User: Which surface of the chaperone DnaJ from Herpetosiphonaceae does this 79-residue minibinder cover?

Target: MTDLRQSEEAYQVEREYKRMERELQEAKVANRELRRRLEKVQQQLNETSNAYNKTVKNMLDMIRENNELTVECERLRWYTGRYDSEQIRVETKQLPKLSPDEARAIRKAMARLHHPDIGGSIERMQLWNNLLDQIEQGH

Starting binder: MTIEELKEEIEEDKIIIEVVERYIKVFEKAIKNLEKEGGGKEGIIRNLSQYVNDLKFAVLNMSIRILMLKREIIKLKLS

Structure prediction before any mutation:
Amino acid sequence: MTDLRQSEEAYQVEREYKRMERELQEAKVANRELRRRLEKVQQQLNETSNAYNKTVKNMLDMIRENNELTVECERLRWYTGRYDSEQIRVETKQLPKLSPDEARAIRKAMARLHHPDIGGSIERMQLWNNLLDQIEQGH
Amino acid sequence: MTIEELKEEIEEDKIIIEVVERYIKVFEKAIKNLEKEGGGKEGIIRNLSQYVNDLKFAVLNMSIRILMLKREIIKLKLS
């Protein structure tokens, strides 16, 4: 009885030790996989952040160019003495017609750009609506 | 918002960008044609150029929106 019990206890201890070794090895594998996933997500975040910074830099460059064009457009309007519905009509003759779906896409983009909550101009939004109305109506 | 809803918004924004980029090329072609006609068209060219800048700003604004939506997807995957 004592020898059989000692042999069974030794067998159970060995089985527990092997189970613990398997669990440790599985934990090591899981840890390496979690580290790879973390590195991958960090790399995606870095790439997204770099693209964001580059796009913001391009927007700042475009703001500078737009200010230069705005000054030149105001100077030219001053020399011509007017900007009115006839000027809009002349400008739209240079442009092809739009489908209703295409006009809607541009309106949505312009509404997001010129929204007053982000410092947009109601006048610029109205200018675009007038322009798109004339281009679309030319069916 | 769910990850699938964010992906749908990104695809819609990409479609809008494609339309806007096509019309940038249309406006730029109209400007080039007017430049070939010579003097007397400076006012029209400047006004069309202002429209081109607005279209380009819209592309950049939509591109930033797409990057912010992608960041939200990454945040949801981490949570």

Expert: Its two helices cover one face of a long target helix, along with the shorter helices and a loop that follow. All structures and effects here come from prediction, with no binding measured.

User: Ala58, in the binder's second helix, rests against target Ala109. What happens to predicted affinity with Ala58Trp?

Expert: It falls, and the binder can no longer be placed reliably. The site probably lacks room for so large a ring.

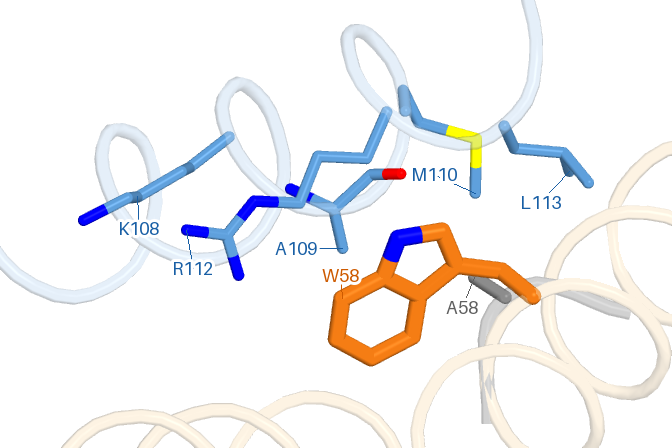
Ala58Trp overlaid on the earlier pose near target Ala109 and Leu113, with the old side chain gray, the new one orange and target residues blue. Throughout, dashed lines are the polar contacts of just the one model drawn; the discussion ignores those that don't recur across predictions.

User: Binder Asp54, a turn away, hydrogen-bonds to target His114 and Trp128, pairs with Arg124 and touches Met110. So if I introduce Asp54Glu, does predicted binding go down?

Expert: No, it goes up, and this mutant becomes the running best. Glutamate keeps all three polar partners while leaving Met110. Its extra methylene may let the carboxylate meet them with better geometry.

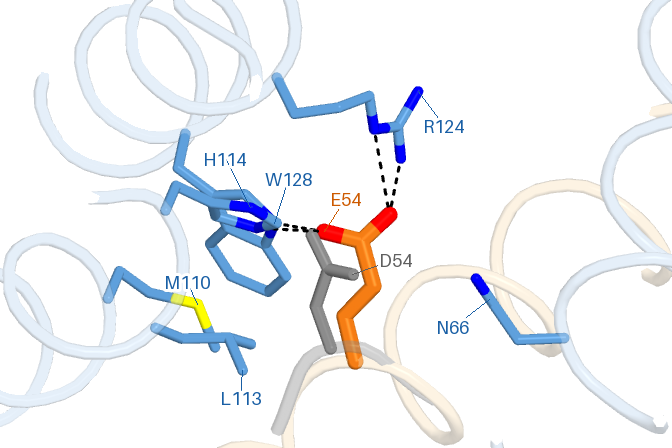
Asp54Glu with target His114, Arg124 and Trp128.

User: Binder Tyr51 hydrogen-bonds to target Tyr83 and Glu91 and lies against Trp128 and Leu131. Tell me whether Tyr51Trp leaves modelled binding better or worse than the running best.

Expert: Worse. Tryptophan adds contact with target Leu127 and still bonds to Glu91, but the hydrogen bond to Tyr83 goes. The extra surface apparently cannot replace tyrosine's hydroxyl.

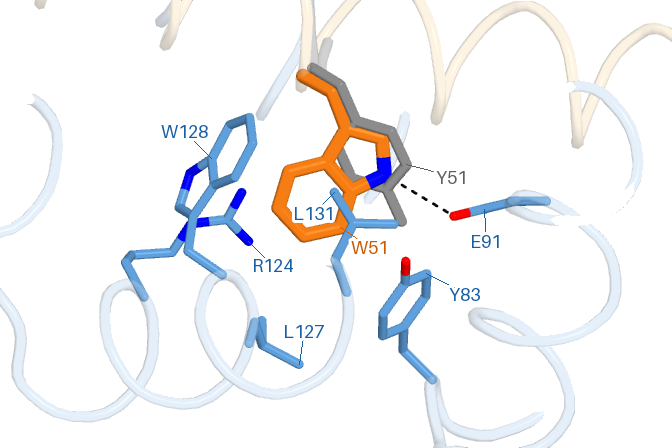
Tyr51Trp with target Tyr83, Glu91, Leu127 and Trp128.

User: Binder Glu54 engages target His114, Arg124 and Trp128. Weaker or stronger: the binder with Glu54Val?

Expert: Much weaker in the prediction, with no dependable bound arrangement. Valine's side chain offers neither charge nor hydrogen bonds, which likely removes a central anchor.

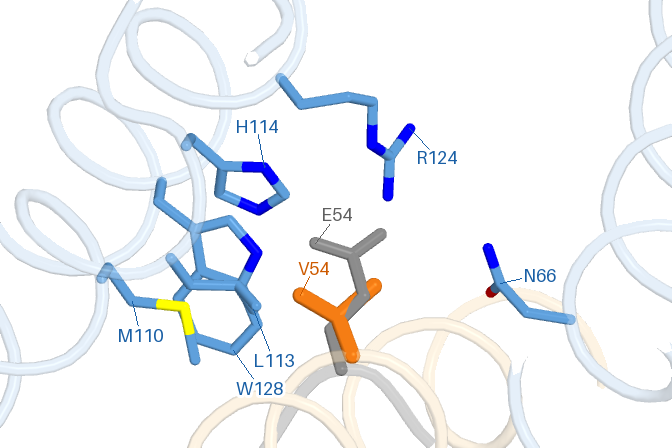
Glu54Val overlaid on the earlier pose, with target His114, Arg124 and Trp128.

User: Arg71, late in the binder's second helix, grazes target Leu45. What happens to affinity with Arg71Lys?

Expert: Predicted affinity holds steady, so arginine stays. Lysine touches target Thr48 instead, suggesting that either long, positive side chain suits this peripheral position.

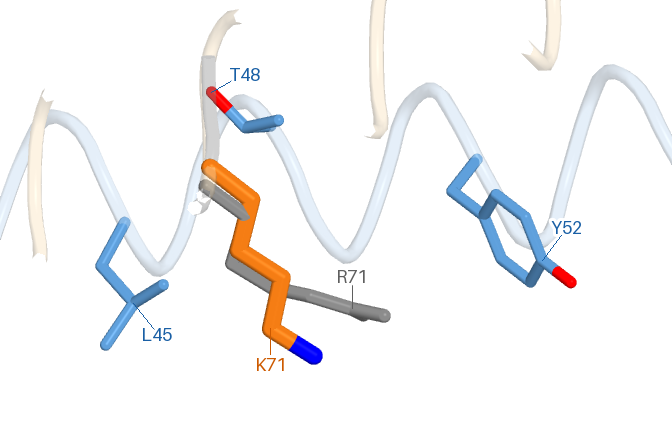
Arg71Lys with target Leu45, Thr48 and Tyr52.

User: Ile44, early in that helix, only brushes target Gln87, Val90 and Glu91. If I introduce Ile44Tyr, does binding go down?

Expert: Yes, it is predicted to drop. Tyrosine makes fuller contact with Gln87 and Val90, so the contacts leave the loss unexplained.

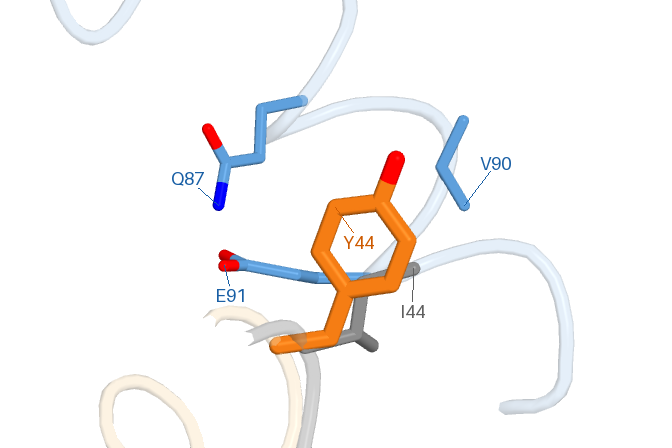
Ile44Tyr with target Gln87, Val90 and Glu91.

User: Ile16, in the binder's first helix, sits against target Ala105 and Lys108. Is binding better or worse with Ile16Tyr?

Expert: Far worse, as modelled, and no convincing complex forms. The helices probably approach too closely here to admit a long aromatic side chain.

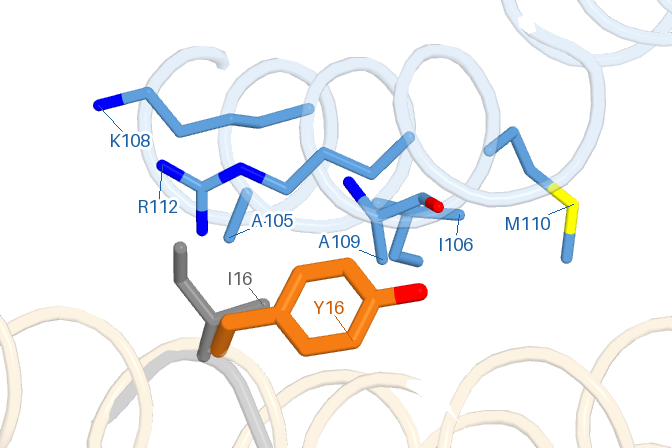
Ile16Tyr overlaid on the earlier pose, with target Ala105, Lys108 and Ala109.

User: Back to binder Glu54 and its bonds to target His114, Arg124 and Trp128. Weaker or stronger with Glu54Ala?

Expert: Predicted binding is much weaker, and the binder's placement is uncertain. Alanine is too small to crowd anything, which points to the missing carboxylate as the cause.

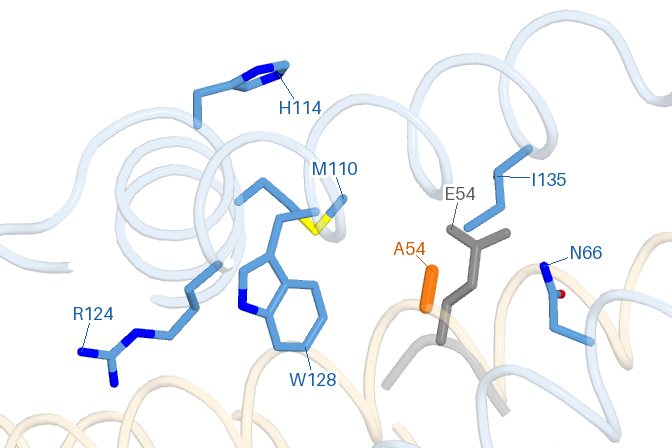
Glu54Ala with target His114, Arg124 and Trp128.

User: Binder Asn61, midway along the second helix, lightly touches target Met59, Arg112 and Leu113. What does Asn61Asp do to affinity?

Expert: Computed affinity falls. Aspartate forms a salt bridge with Arg112, but binder Asp13 loses its own bridge to that arginine, and binder Ala58 parts from target Ala109. The new pair seems to displace an existing one at some cost in packing.

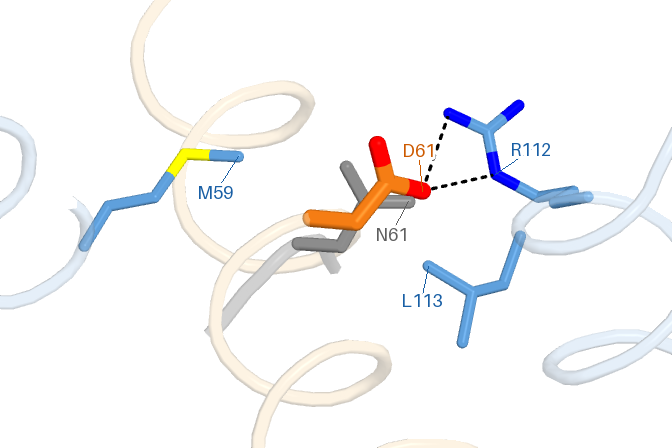
Asn61Asp with target Met59, Arg112 and Leu113.

User: The binder's Met62 leans on target Arg112. If I introduce Met62Trp, does binding go down?

Expert: Yes, modelled binding drops. Tryptophan also reaches target Lys108 and Ala109, but binder Asp13, Val20 and Leu55 lose their respective contacts with target Arg112, Ile106 and Met110. Its bulk may wedge the neighboring surfaces apart.

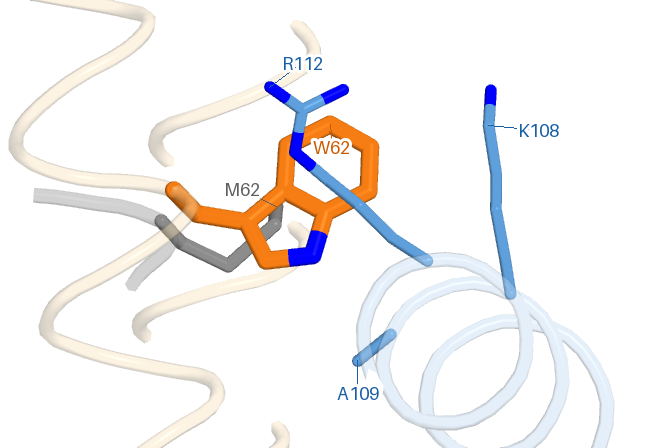
Binder Met62Trp with target Lys108, Ala109 and Arg112.

User: Binder Phe57 nestles among target Met59, Met62, Ile63, Asn66 and Leu113. Tell me whether Phe57Met binds better or worse than the running best.

Expert: Far better, by prediction, and it joins Asp54Glu in the new running best. Methionine touches the same residues, while binder Gln50 gains a hydrogen bond to target Thr70 and contact with Leu69. A flexible chain may fit this mostly hydrophobic pocket more comfortably than a rigid ring, letting the helix settle.

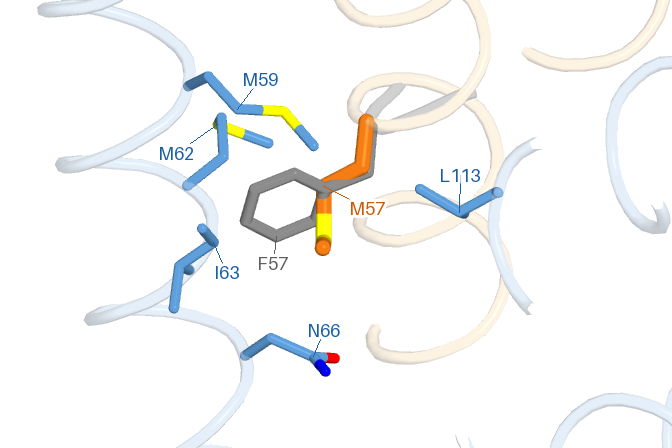
Phe57Met with target Met59, Met62, Ile63, Asn66 and Leu113.

User: Binder Leu60 lies against Thr55, Asn58, Met59 and Met62 on the long target helix. Weaker or stronger with Leu60Arg?

Expert: Much weaker, as computed. Arginine retains only a glancing contact with target Met62. Its charged tip is probably a poor match for the surface that leucine's compact hydrocarbon covers.

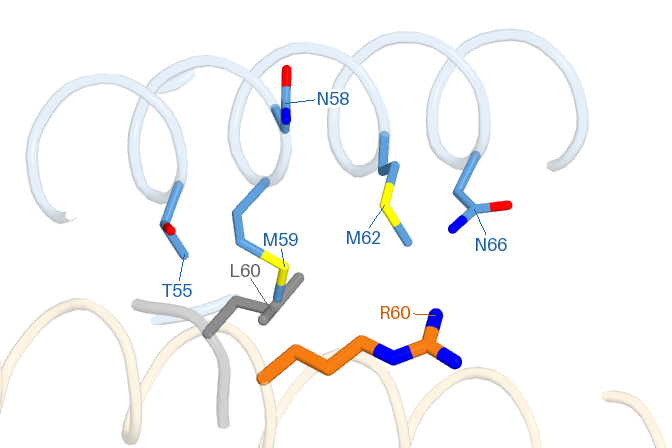
Leu60Arg with target Thr55, Asn58, Met59 and Met62.

User: Binder Glu54 lies against the rings of target His114 and Trp128, besides bonding to them and Arg124. What happens to affinity with Glu54Trp?

Expert: Predicted affinity falls sharply, leaving no trustworthy placement. A large ring appears no better able to stand in for the acid than valine or alanine, and may add crowding.

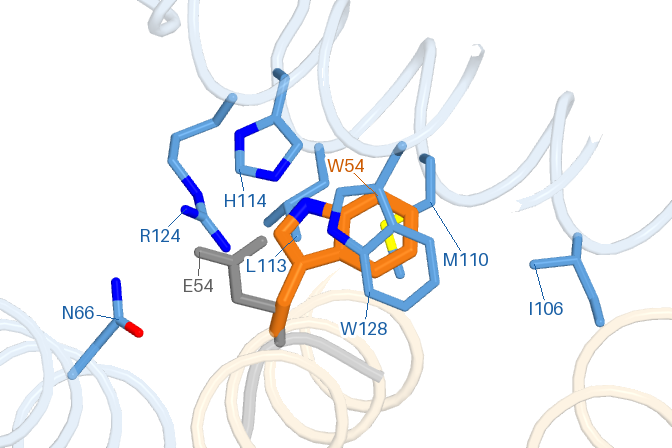
Glu54Trp overlaid on the earlier pose, with target His114, Arg124 and Trp128.

User: Binder Gln50 hydrogen-bonds to target Asn66 and Thr70 and touches Leu69. So does binding go down with Gln50Gly?

Expert: Yes, a steep drop is predicted. Glycine hardly reaches Asn66 and Leu69, and both hydrogen bonds vanish. That loss likely matters, and glycine's flexibility may also loosen the helix.

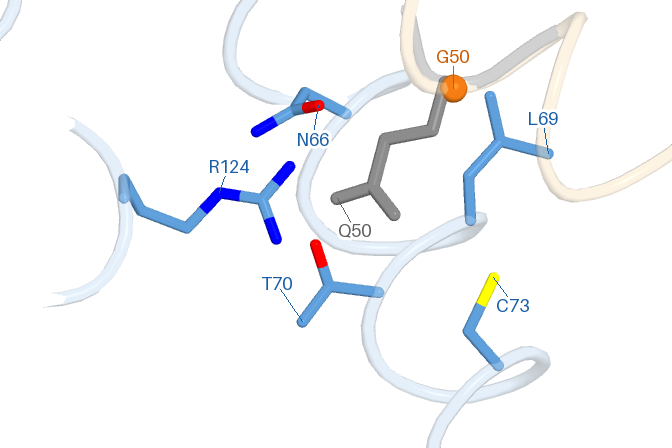
Gln50Gly with target Asn66, Leu69 and Thr70.

User: Binder Ile64 meets target Tyr52, Thr55 and Val56. Does Ile64His leave binding better or worse?

Expert: Far worse in the model. Histidine touches target Tyr52 and Asn53, the binder shifts, and its Asp13 loses the bridge to target Arg112. A polar ring probably cannot reproduce the branched, hydrophobic fit that keeps the helices aligned.

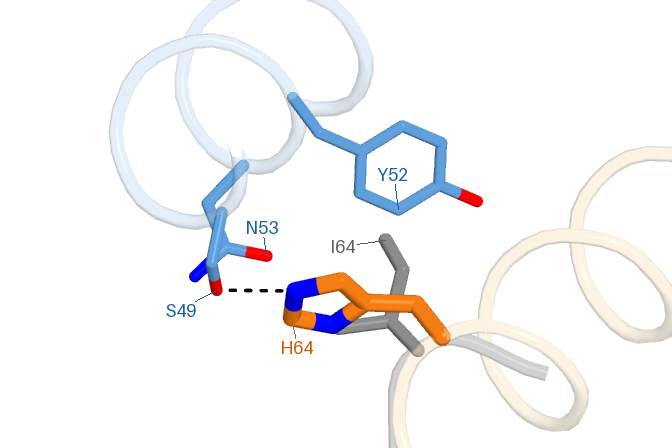
Ile64His with target Ser49, Tyr52 and Asn53, the old binder overlaid on the new pose.

User: Binder Leu48, in the second helix, just skims target Glu91. Weaker or stronger with Leu48Phe?

Expert: Stronger, as predicted, so the substitution is carried into the running best. Phenylalanine rests against Glu91, as binder Ile44 now does. The broader ring may cover that glutamate's hydrocarbon stem well enough to offset the like charge of binder Glu37 coming close.

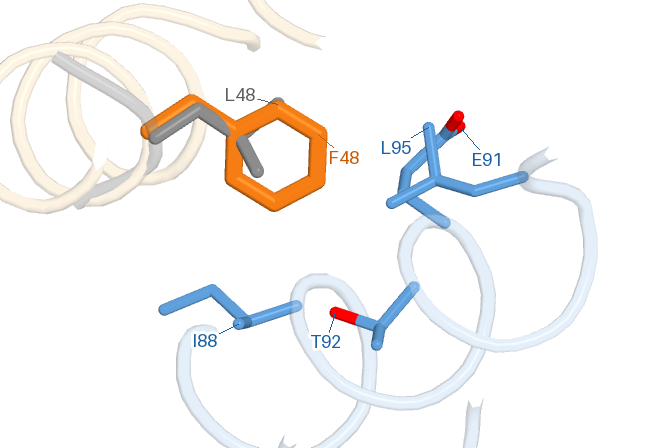
Leu48Phe with target Ile88, Glu91, Thr92 and Leu95.

User: Binder Met62 still contacts target Arg112. What happens to affinity with Met62Tyr?

Expert: It is expected to hold steady, and methionine stays. Tyrosine adds contact with target Ala109, while binder Asp13, Ile16 and Ala58 each lose a contact, perhaps an even trade. Unlike tryptophan, it preserves the contact between binder Leu55 and target Met110, which may help explain why it is tolerated.

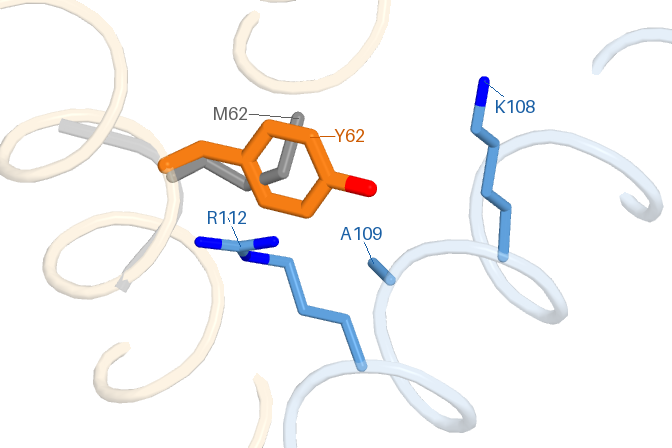
Binder Met62Tyr with target Lys108, Ala109 and Arg112.

User: Which mutant is best overall?

Expert: Asp54Glu/Phe57Met/Leu48Phe, which has a confidently modelled interface and is predicted to bind far better than the starting design.

Its sequence: MTIEELKEEIEEDKIIIEVVERYIKVFEKAIKNLEKEGGGKEGIIRNFSQYVNELKMAVLNMSIRILMLKREIIKLKLS

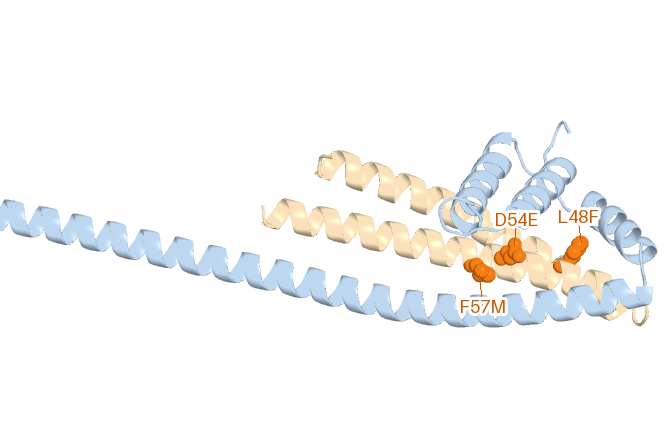
The whole final complex, with the target pale blue, the binder pale orange and the Asp54Glu/Phe57Met/Leu48Phe side chains as orange spheres.

User: What does this target want from a binder?

Expert: The predictions favor polar anchors along the binder's second helix. Position 54 needs an acid, preferably glutamate, facing target His114, Arg124 and Trp128. Glutamine at 50 supplies hydrogen bonds to target Asn66 and Thr70, and tyrosine is preferred to tryptophan at 51.

Around these, they favor hydrophobic binder side chains matched to their sites: flexible methionine at 57, leucine at 60 and isoleucine at 64 along the long target helix, and phenylalanine at 48 against target Glu91. Binder positions 62 and 71 allow some latitude, accepting tyrosine and lysine respectively without gain.

In the binder, they argue against removing the acid at 54, putting glycine at 50, placing polar or charged groups at 60 or 64, and adding an acid at 61 that may compete for target Arg112. Large rings at 16, 44 or 58 and tryptophan at 62 also fare poorly, so extra bulk is favored only where the surrounding interface can accommodate it.